Engineering a nanobody against thioredoxin

The target was a bacterial thioredoxin: MAVIEVTDDTFQQVIDENPIVILDFWATWCGPCRAFAPVFEAASEKHADVLFGKIDTDQQQQLSRGFDIRSVPTLMVLRDKIMVVRESGALPASSLEKVIEHVRGLDMDKIRAELEARDKASTPA

The starting nanobody, numbered sequentially along its chain, was: QLQLVESGGGLVQAGGSMRLSCAASRNIINYEVGWHRQAPGKQRELVAKIDSDGTYYADSVKGRFTISRDNTKNTVYLQMNSLKVEDTAVYYCAAFSDDDSAAYWGQGTQVTVSS

All structures and binding outcomes described here were predicted by computation, and none has been measured.

Predicted binding strength for the S101V/A103S mutant was far lower than for the starting design, which remained the current lead. Both changes lay in the binder's CDR3 loop. S101 had rested against target G89 and formed a backbone hydrogen bond with target A90, while A103 had packed against target W29 and C30 and formed a similar bond with target V72. The mutant could not be placed reliably on the target, and neither change could be blamed alone.

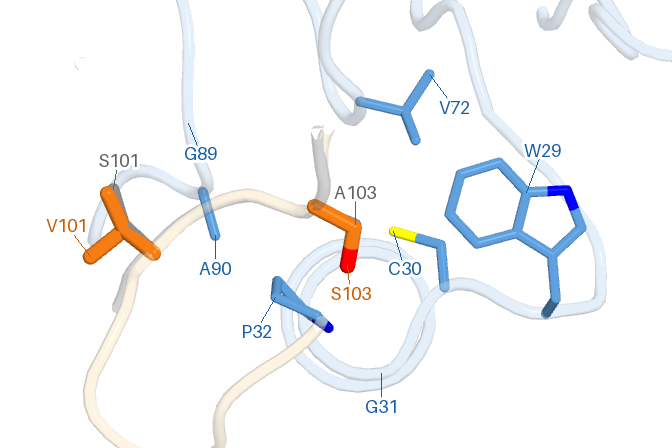
S101V/A103S is shown near target W29, C30, V72, G89 and A90, with old side chains in gray, new ones in orange and target residues in blue. Throughout, dashed lines are the polar contacts of just the one model drawn; the text follows the consensus of the predictions, so the two can differ.

If tested, S101P/A103G would be expected to come out far behind the current lead. No dependable binding geometry emerged. Proline lacks a backbone amide hydrogen and might have disrupted the pairing with target A90, while glycine removed the methyl group beside target W29 and C30.

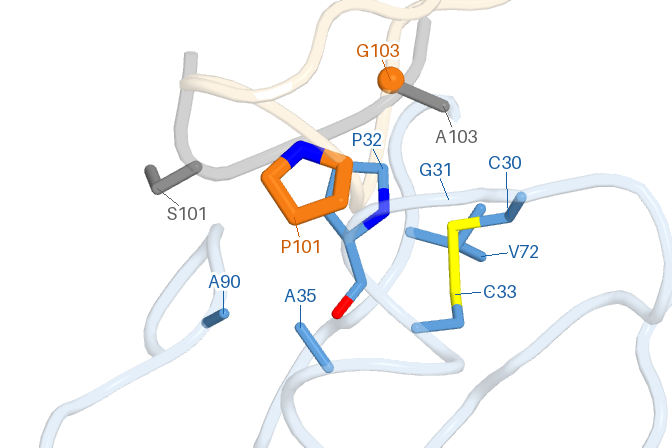
S101P/A103G is laid onto the earlier design's pose near target C30, P32, V72 and A90.

Under S52D/S101G, the computed affinity moved downward. Binder S52, in CDR2, had made no persistent contact with the target, and the mutant's position on thioredoxin was uncertain. Glycine at 101 may have loosened the backbone that paired with target A90, although an effect of the new charge at 52 could not be excluded.

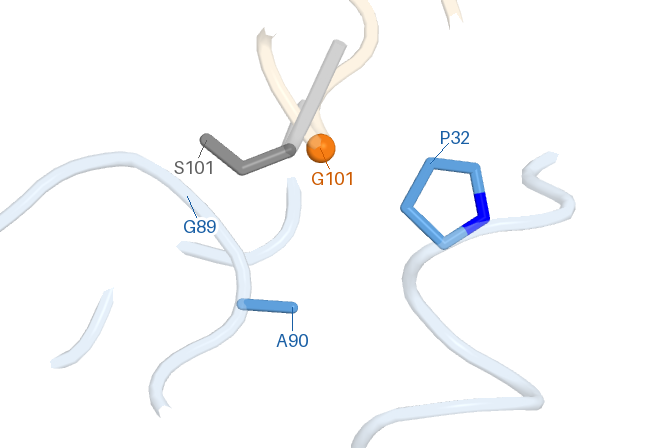
S101G is shown with target P32, G89 and A90.

The next mutant was A94W/S101Q. Relative to the current lead, its predicted affinity was raised, and both CDR3 changes were carried forward. Q101 kept the backbone hydrogen bond with target A90 and packed against that residue instead of G89, perhaps because glutamine offered more surface than serine. A94 had touched target W29, but W94 had no stable contact in this model. Binder Q38, Q43 and A103 also lost their packing against target Q61, Q59 and C30, respectively. The contacts therefore gave no full explanation, and the credit belonged to the pair.

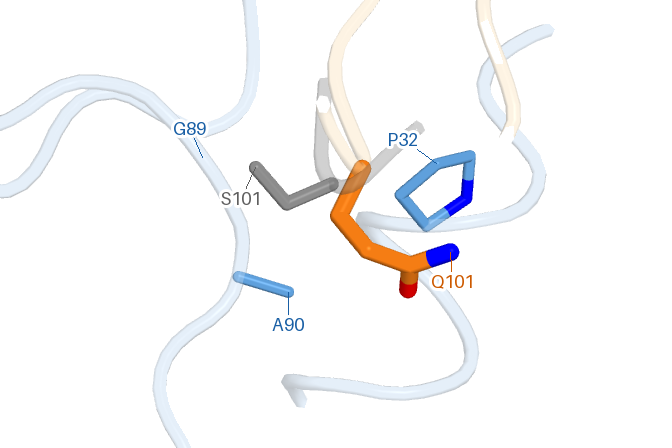
S101Q is shown with target P32, G89 and A90.

With Y104E, the binder was predicted to hold the target less tightly. The CDR3 tyrosine had lain against target S71, and glutamate replaced that packing with a hydrogen bond. In the binder's framework, Q38 and Q43 regained contact with target Q61 and Q59, but R44 lost a salt bridge to target D58. The new contacts apparently did not repay the loss of the ring and the ion pair, a reminder that an added hydrogen bond need not improve an interface.

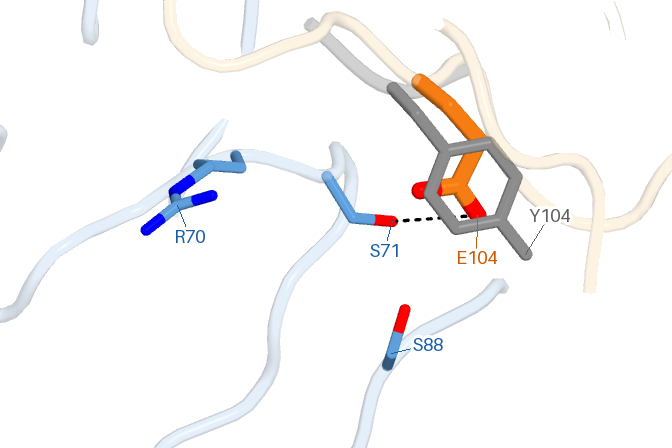
Y104E is shown with target R70, S71 and S88.

Modelled binding strength for Q101V/A103S was far lower than for the current lead. Q101 had engaged target A90, and A103 target W29 and V72, but the mutant yielded no convincing complex. Valine and serine had now fared badly together in two backgrounds. Branching close to the backbone at 101, a polar hydroxyl beside the target's tryptophan, or both could have been responsible.

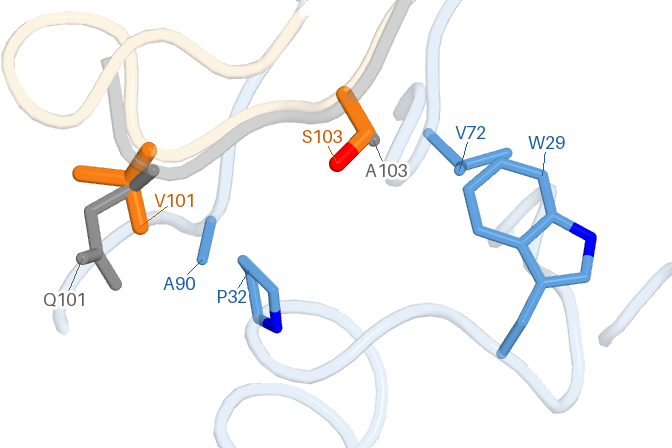
Q101V/A103S is shown with target W29, P32, V72 and A90.

In a test, A103E/Y104Q would be expected to fall far behind the current lead. Its bound arrangement could not be established. Glutamate put a long, charged side chain where alanine had fitted against target W29, which plausibly caused crowding, and glutamine removed the ring that had covered target S71.

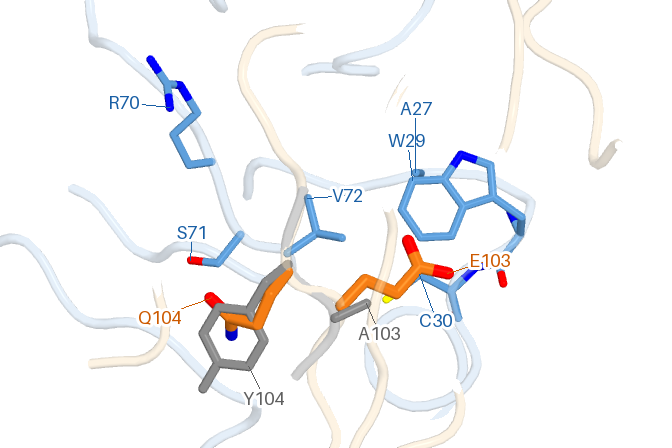
A103E/Y104Q is laid onto the earlier design's pose near target W29, C30, R70, S71 and V72.

Under N30D/F96L, the predicted affinity moved upward, and this mutant became the current lead. Binder position 30, in CDR1, had no lasting target contact before or after the change. In CDR3, L96 packed against target P32 just as F96 had. A smaller aliphatic group may have suited the proline ring better, but the aspartate could also have contributed indirectly.

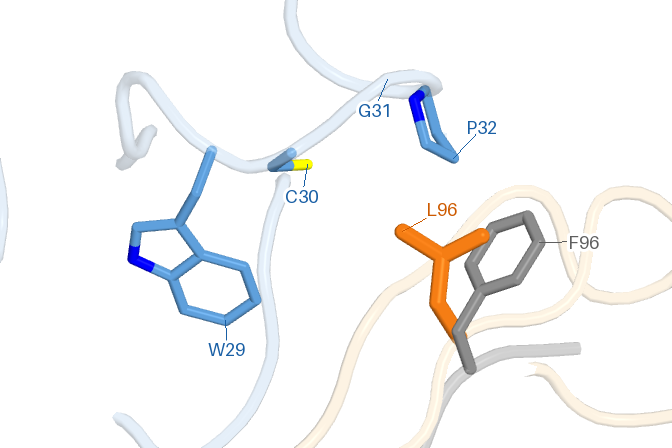
F96L is shown with target W29, C30, G31 and P32.

With Y104R, the binder was computed to bind far less tightly. The tyrosine had packed against target S71, whereas the arginine mutant found no well-defined placement. Repulsion from nearby target R70 was conceivable, but glutamate had also been unfavorable here. The simpler inference was that this site preferred an uncharged aromatic ring to a charge of either sign.

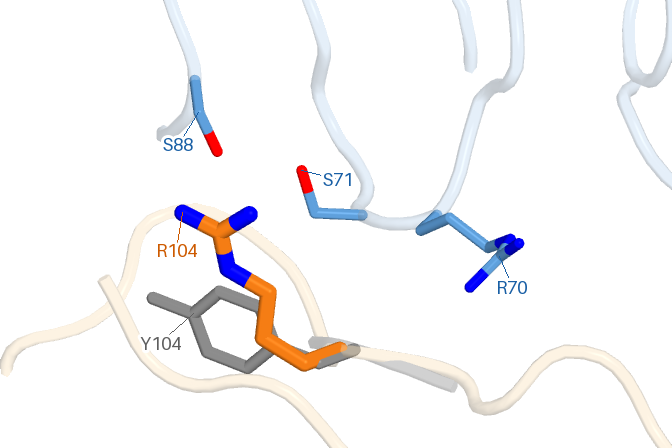
Y104R is laid onto the earlier design's pose near target R70, S71 and S88.

Predicted binding strength for L96V was higher than for the current lead, and the change was kept. Valine preserved the contact with target P32, and binder A103 regained its packing against target C30. Because this change came alone, the gain could be assigned to position 96. The shorter hydrophobic side chain may have let CDR3 settle closer to the target.

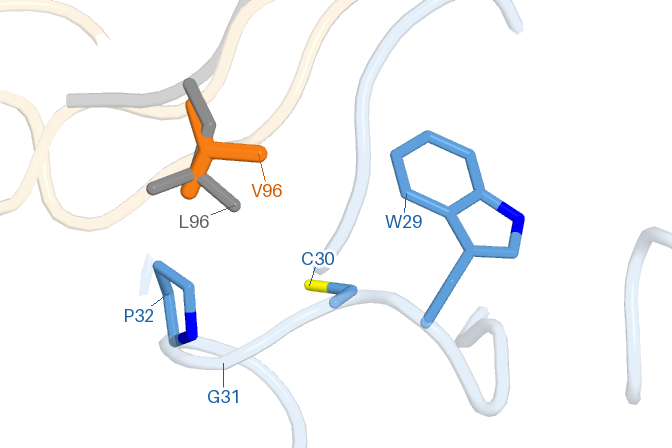
L96V is shown with target W29, C30, G31 and P32.

If tested, D100T/A103S would be expected to trail the current lead by a wide margin. In CDR3, D100 had only grazed target G89, whereas A103 had been seated among target W29, C30 and V72. The mutant gave no trustworthy bound structure. Serine at 103 had now accompanied a large predicted loss with different partner changes, which made it the likelier cause, although it was never examined alone.

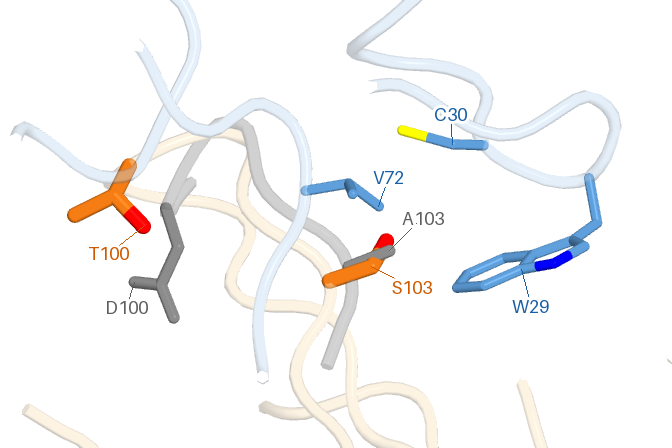
D100T/A103S is shown with target W29, C30 and V72.

Under G54S, the modelled affinity moved downward. Neither residue at this CDR2 position made sustained contact with the target, and the only gain was a hydrogen bond elsewhere, between binder Q1 and target S88. The contacts did not explain the decline, though glycine may have allowed a turn that serine adopted less easily.

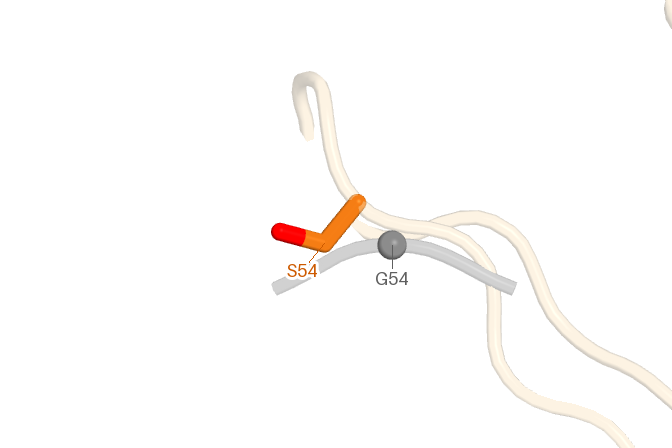
G54S is shown with no target residue near enough to be drawn.

Another mutant carried A102G. Relative to the current lead, its predicted affinity was lowered. This CDR3 alanine had lightly brushed target P32, V72, P73, S88 and G89, and glycine no longer reached S88 or G89. Binder Q1 and Q43 gained hydrogen bonds to target S88 and Q59, and binder V96 reached target W29, but these did not compensate. The methyl group may have filled a shallow hollow or restrained the backbone between its hydrogen-bonded neighbors.

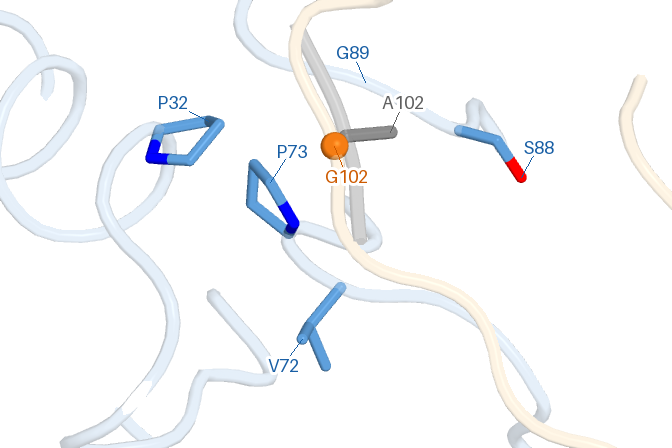
A102G is shown with target P32, V72, P73, S88 and G89.

With S97Y, the binder was predicted to bind much less tightly. The CDR3 serine had made only glancing contact with target P32, and tyrosine found no consistent partner on the target. So small a difference in contacts did not account for so large an effect. The serine possibly supported a loop shape that could not accommodate a bulky ring.

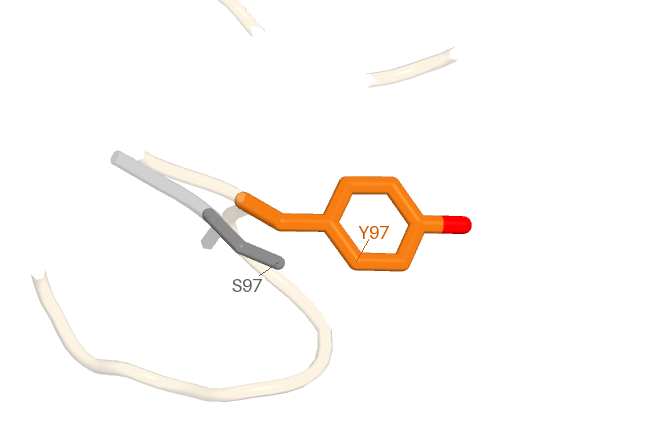
S97Y is shown with no target residue within drawing distance.

Computed binding strength for A102W/Y104E was far lower than for the current lead. The mutant could not be positioned with any certainty. Y104E, which removed the ring beside target S71, had already been unfavorable alone in an earlier lead. Tryptophan probably added a steric problem, since the alanine it replaced already lay close to target P32, V72 and P73.

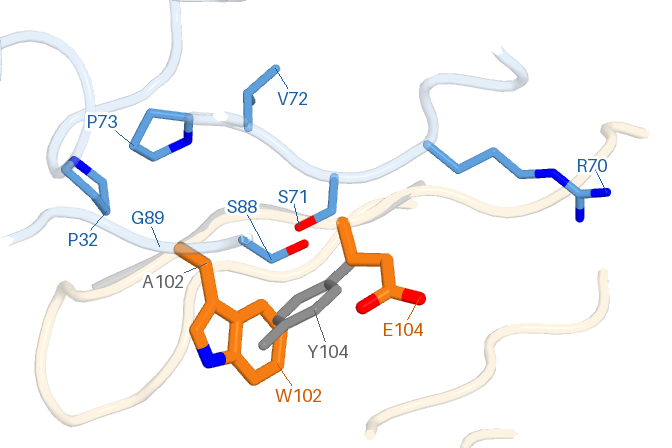
A102W/Y104E is shown with target P32, S71, V72, P73 and S88.

Put to a test, S97G/Y104L would be expected to come out far behind the current lead. G97 lost the serine's faint contact with target P32. L104 still packed against target S71, but the neighboring framework residue, binder W105, lost contact with target T57. Greater loop flexibility or a poorer fit of leucine could have disturbed this region, and the pair did not distinguish between them.

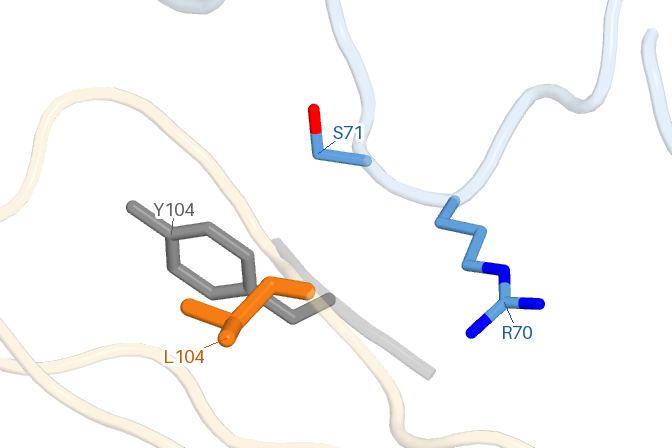
Y104L is shown with target R70 and S71.

Under A103G, the predicted affinity moved downward. Glycine kept the backbone hydrogen bond with target V72 but lost the packing against target W29 and C30. New contacts from binder Q38, V96 and Q107 to target Q61, W29 and R70, respectively, did not make up the difference. This single change suggested that the alanine's methyl group mattered even when the backbone pairing survived.

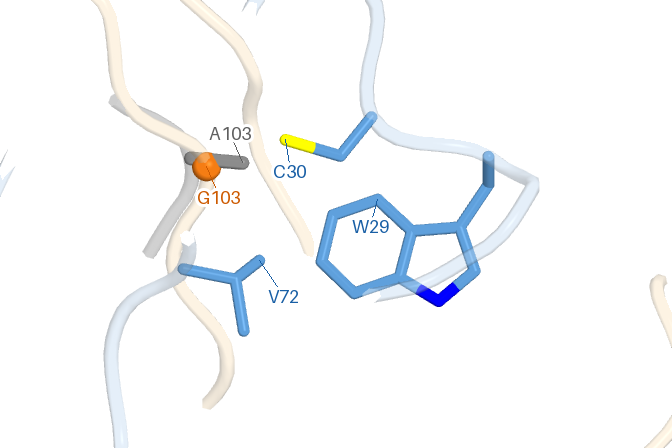
A103G is shown with target W29, C30 and V72.

The best design overall was the lead established by L96V. It carried N30D/A94W/F96V/S101Q relative to the starting nanobody and was predicted to bind far better, with moderate confidence in the modelled interface. Its sequence was: QLQLVESGGGLVQAGGSMRLSCAASRNIIDYEVGWHRQAPGKQRELVAKIDSDGTYYADSVKGRFTISRDNTKNTVYLQMNSLKVEDTAVYYCWAVSDDDQAAYWGQGTQVTVSS

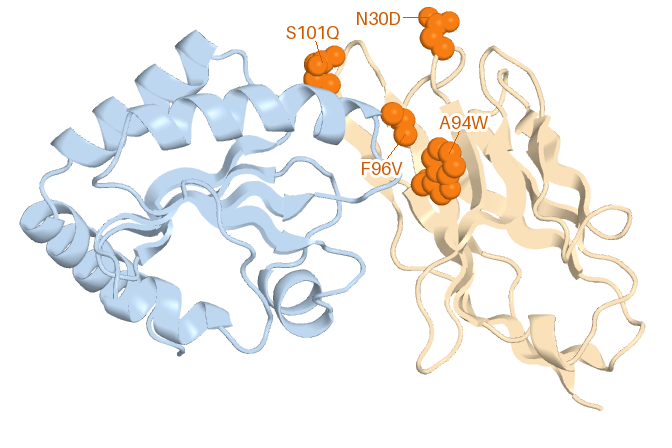
The final complex is shown with the target in pale blue, the binder in pale orange and the side chains of N30D/A94W/F96V/S101Q as orange spheres.

Taken together, the predictions favored a binder that paired its backbone with thioredoxin's loops and packed around target W29. Binder Q101, A103 and W105 formed backbone hydrogen bonds with target A90, V72 and R70, respectively. In the final model, binder H36, W94, A103 and W105 all met target W29, and W105 also lay across target T57 and I69 through V72. Binder R44 added a salt bridge to target D58. H36, R44 and W105 were never varied, so their importance was inferred from contacts alone.

Within the binder's CDR3, the predictions favored a compact hydrophobic valine at 96 against target P32, serine at 97, alanines at 102 and 103, and tyrosine at 104 against target S71. Glutamine at 101 was favored in combination with tryptophan at 94. The predictions argued against charge at 104, bulk at 97, glycine at 102 or 103, and serine in place of the CDR2 glycine at 54. On the less direct evidence of paired changes, they also favored keeping bulky side chains away from 102 and polar or charged ones away from 103.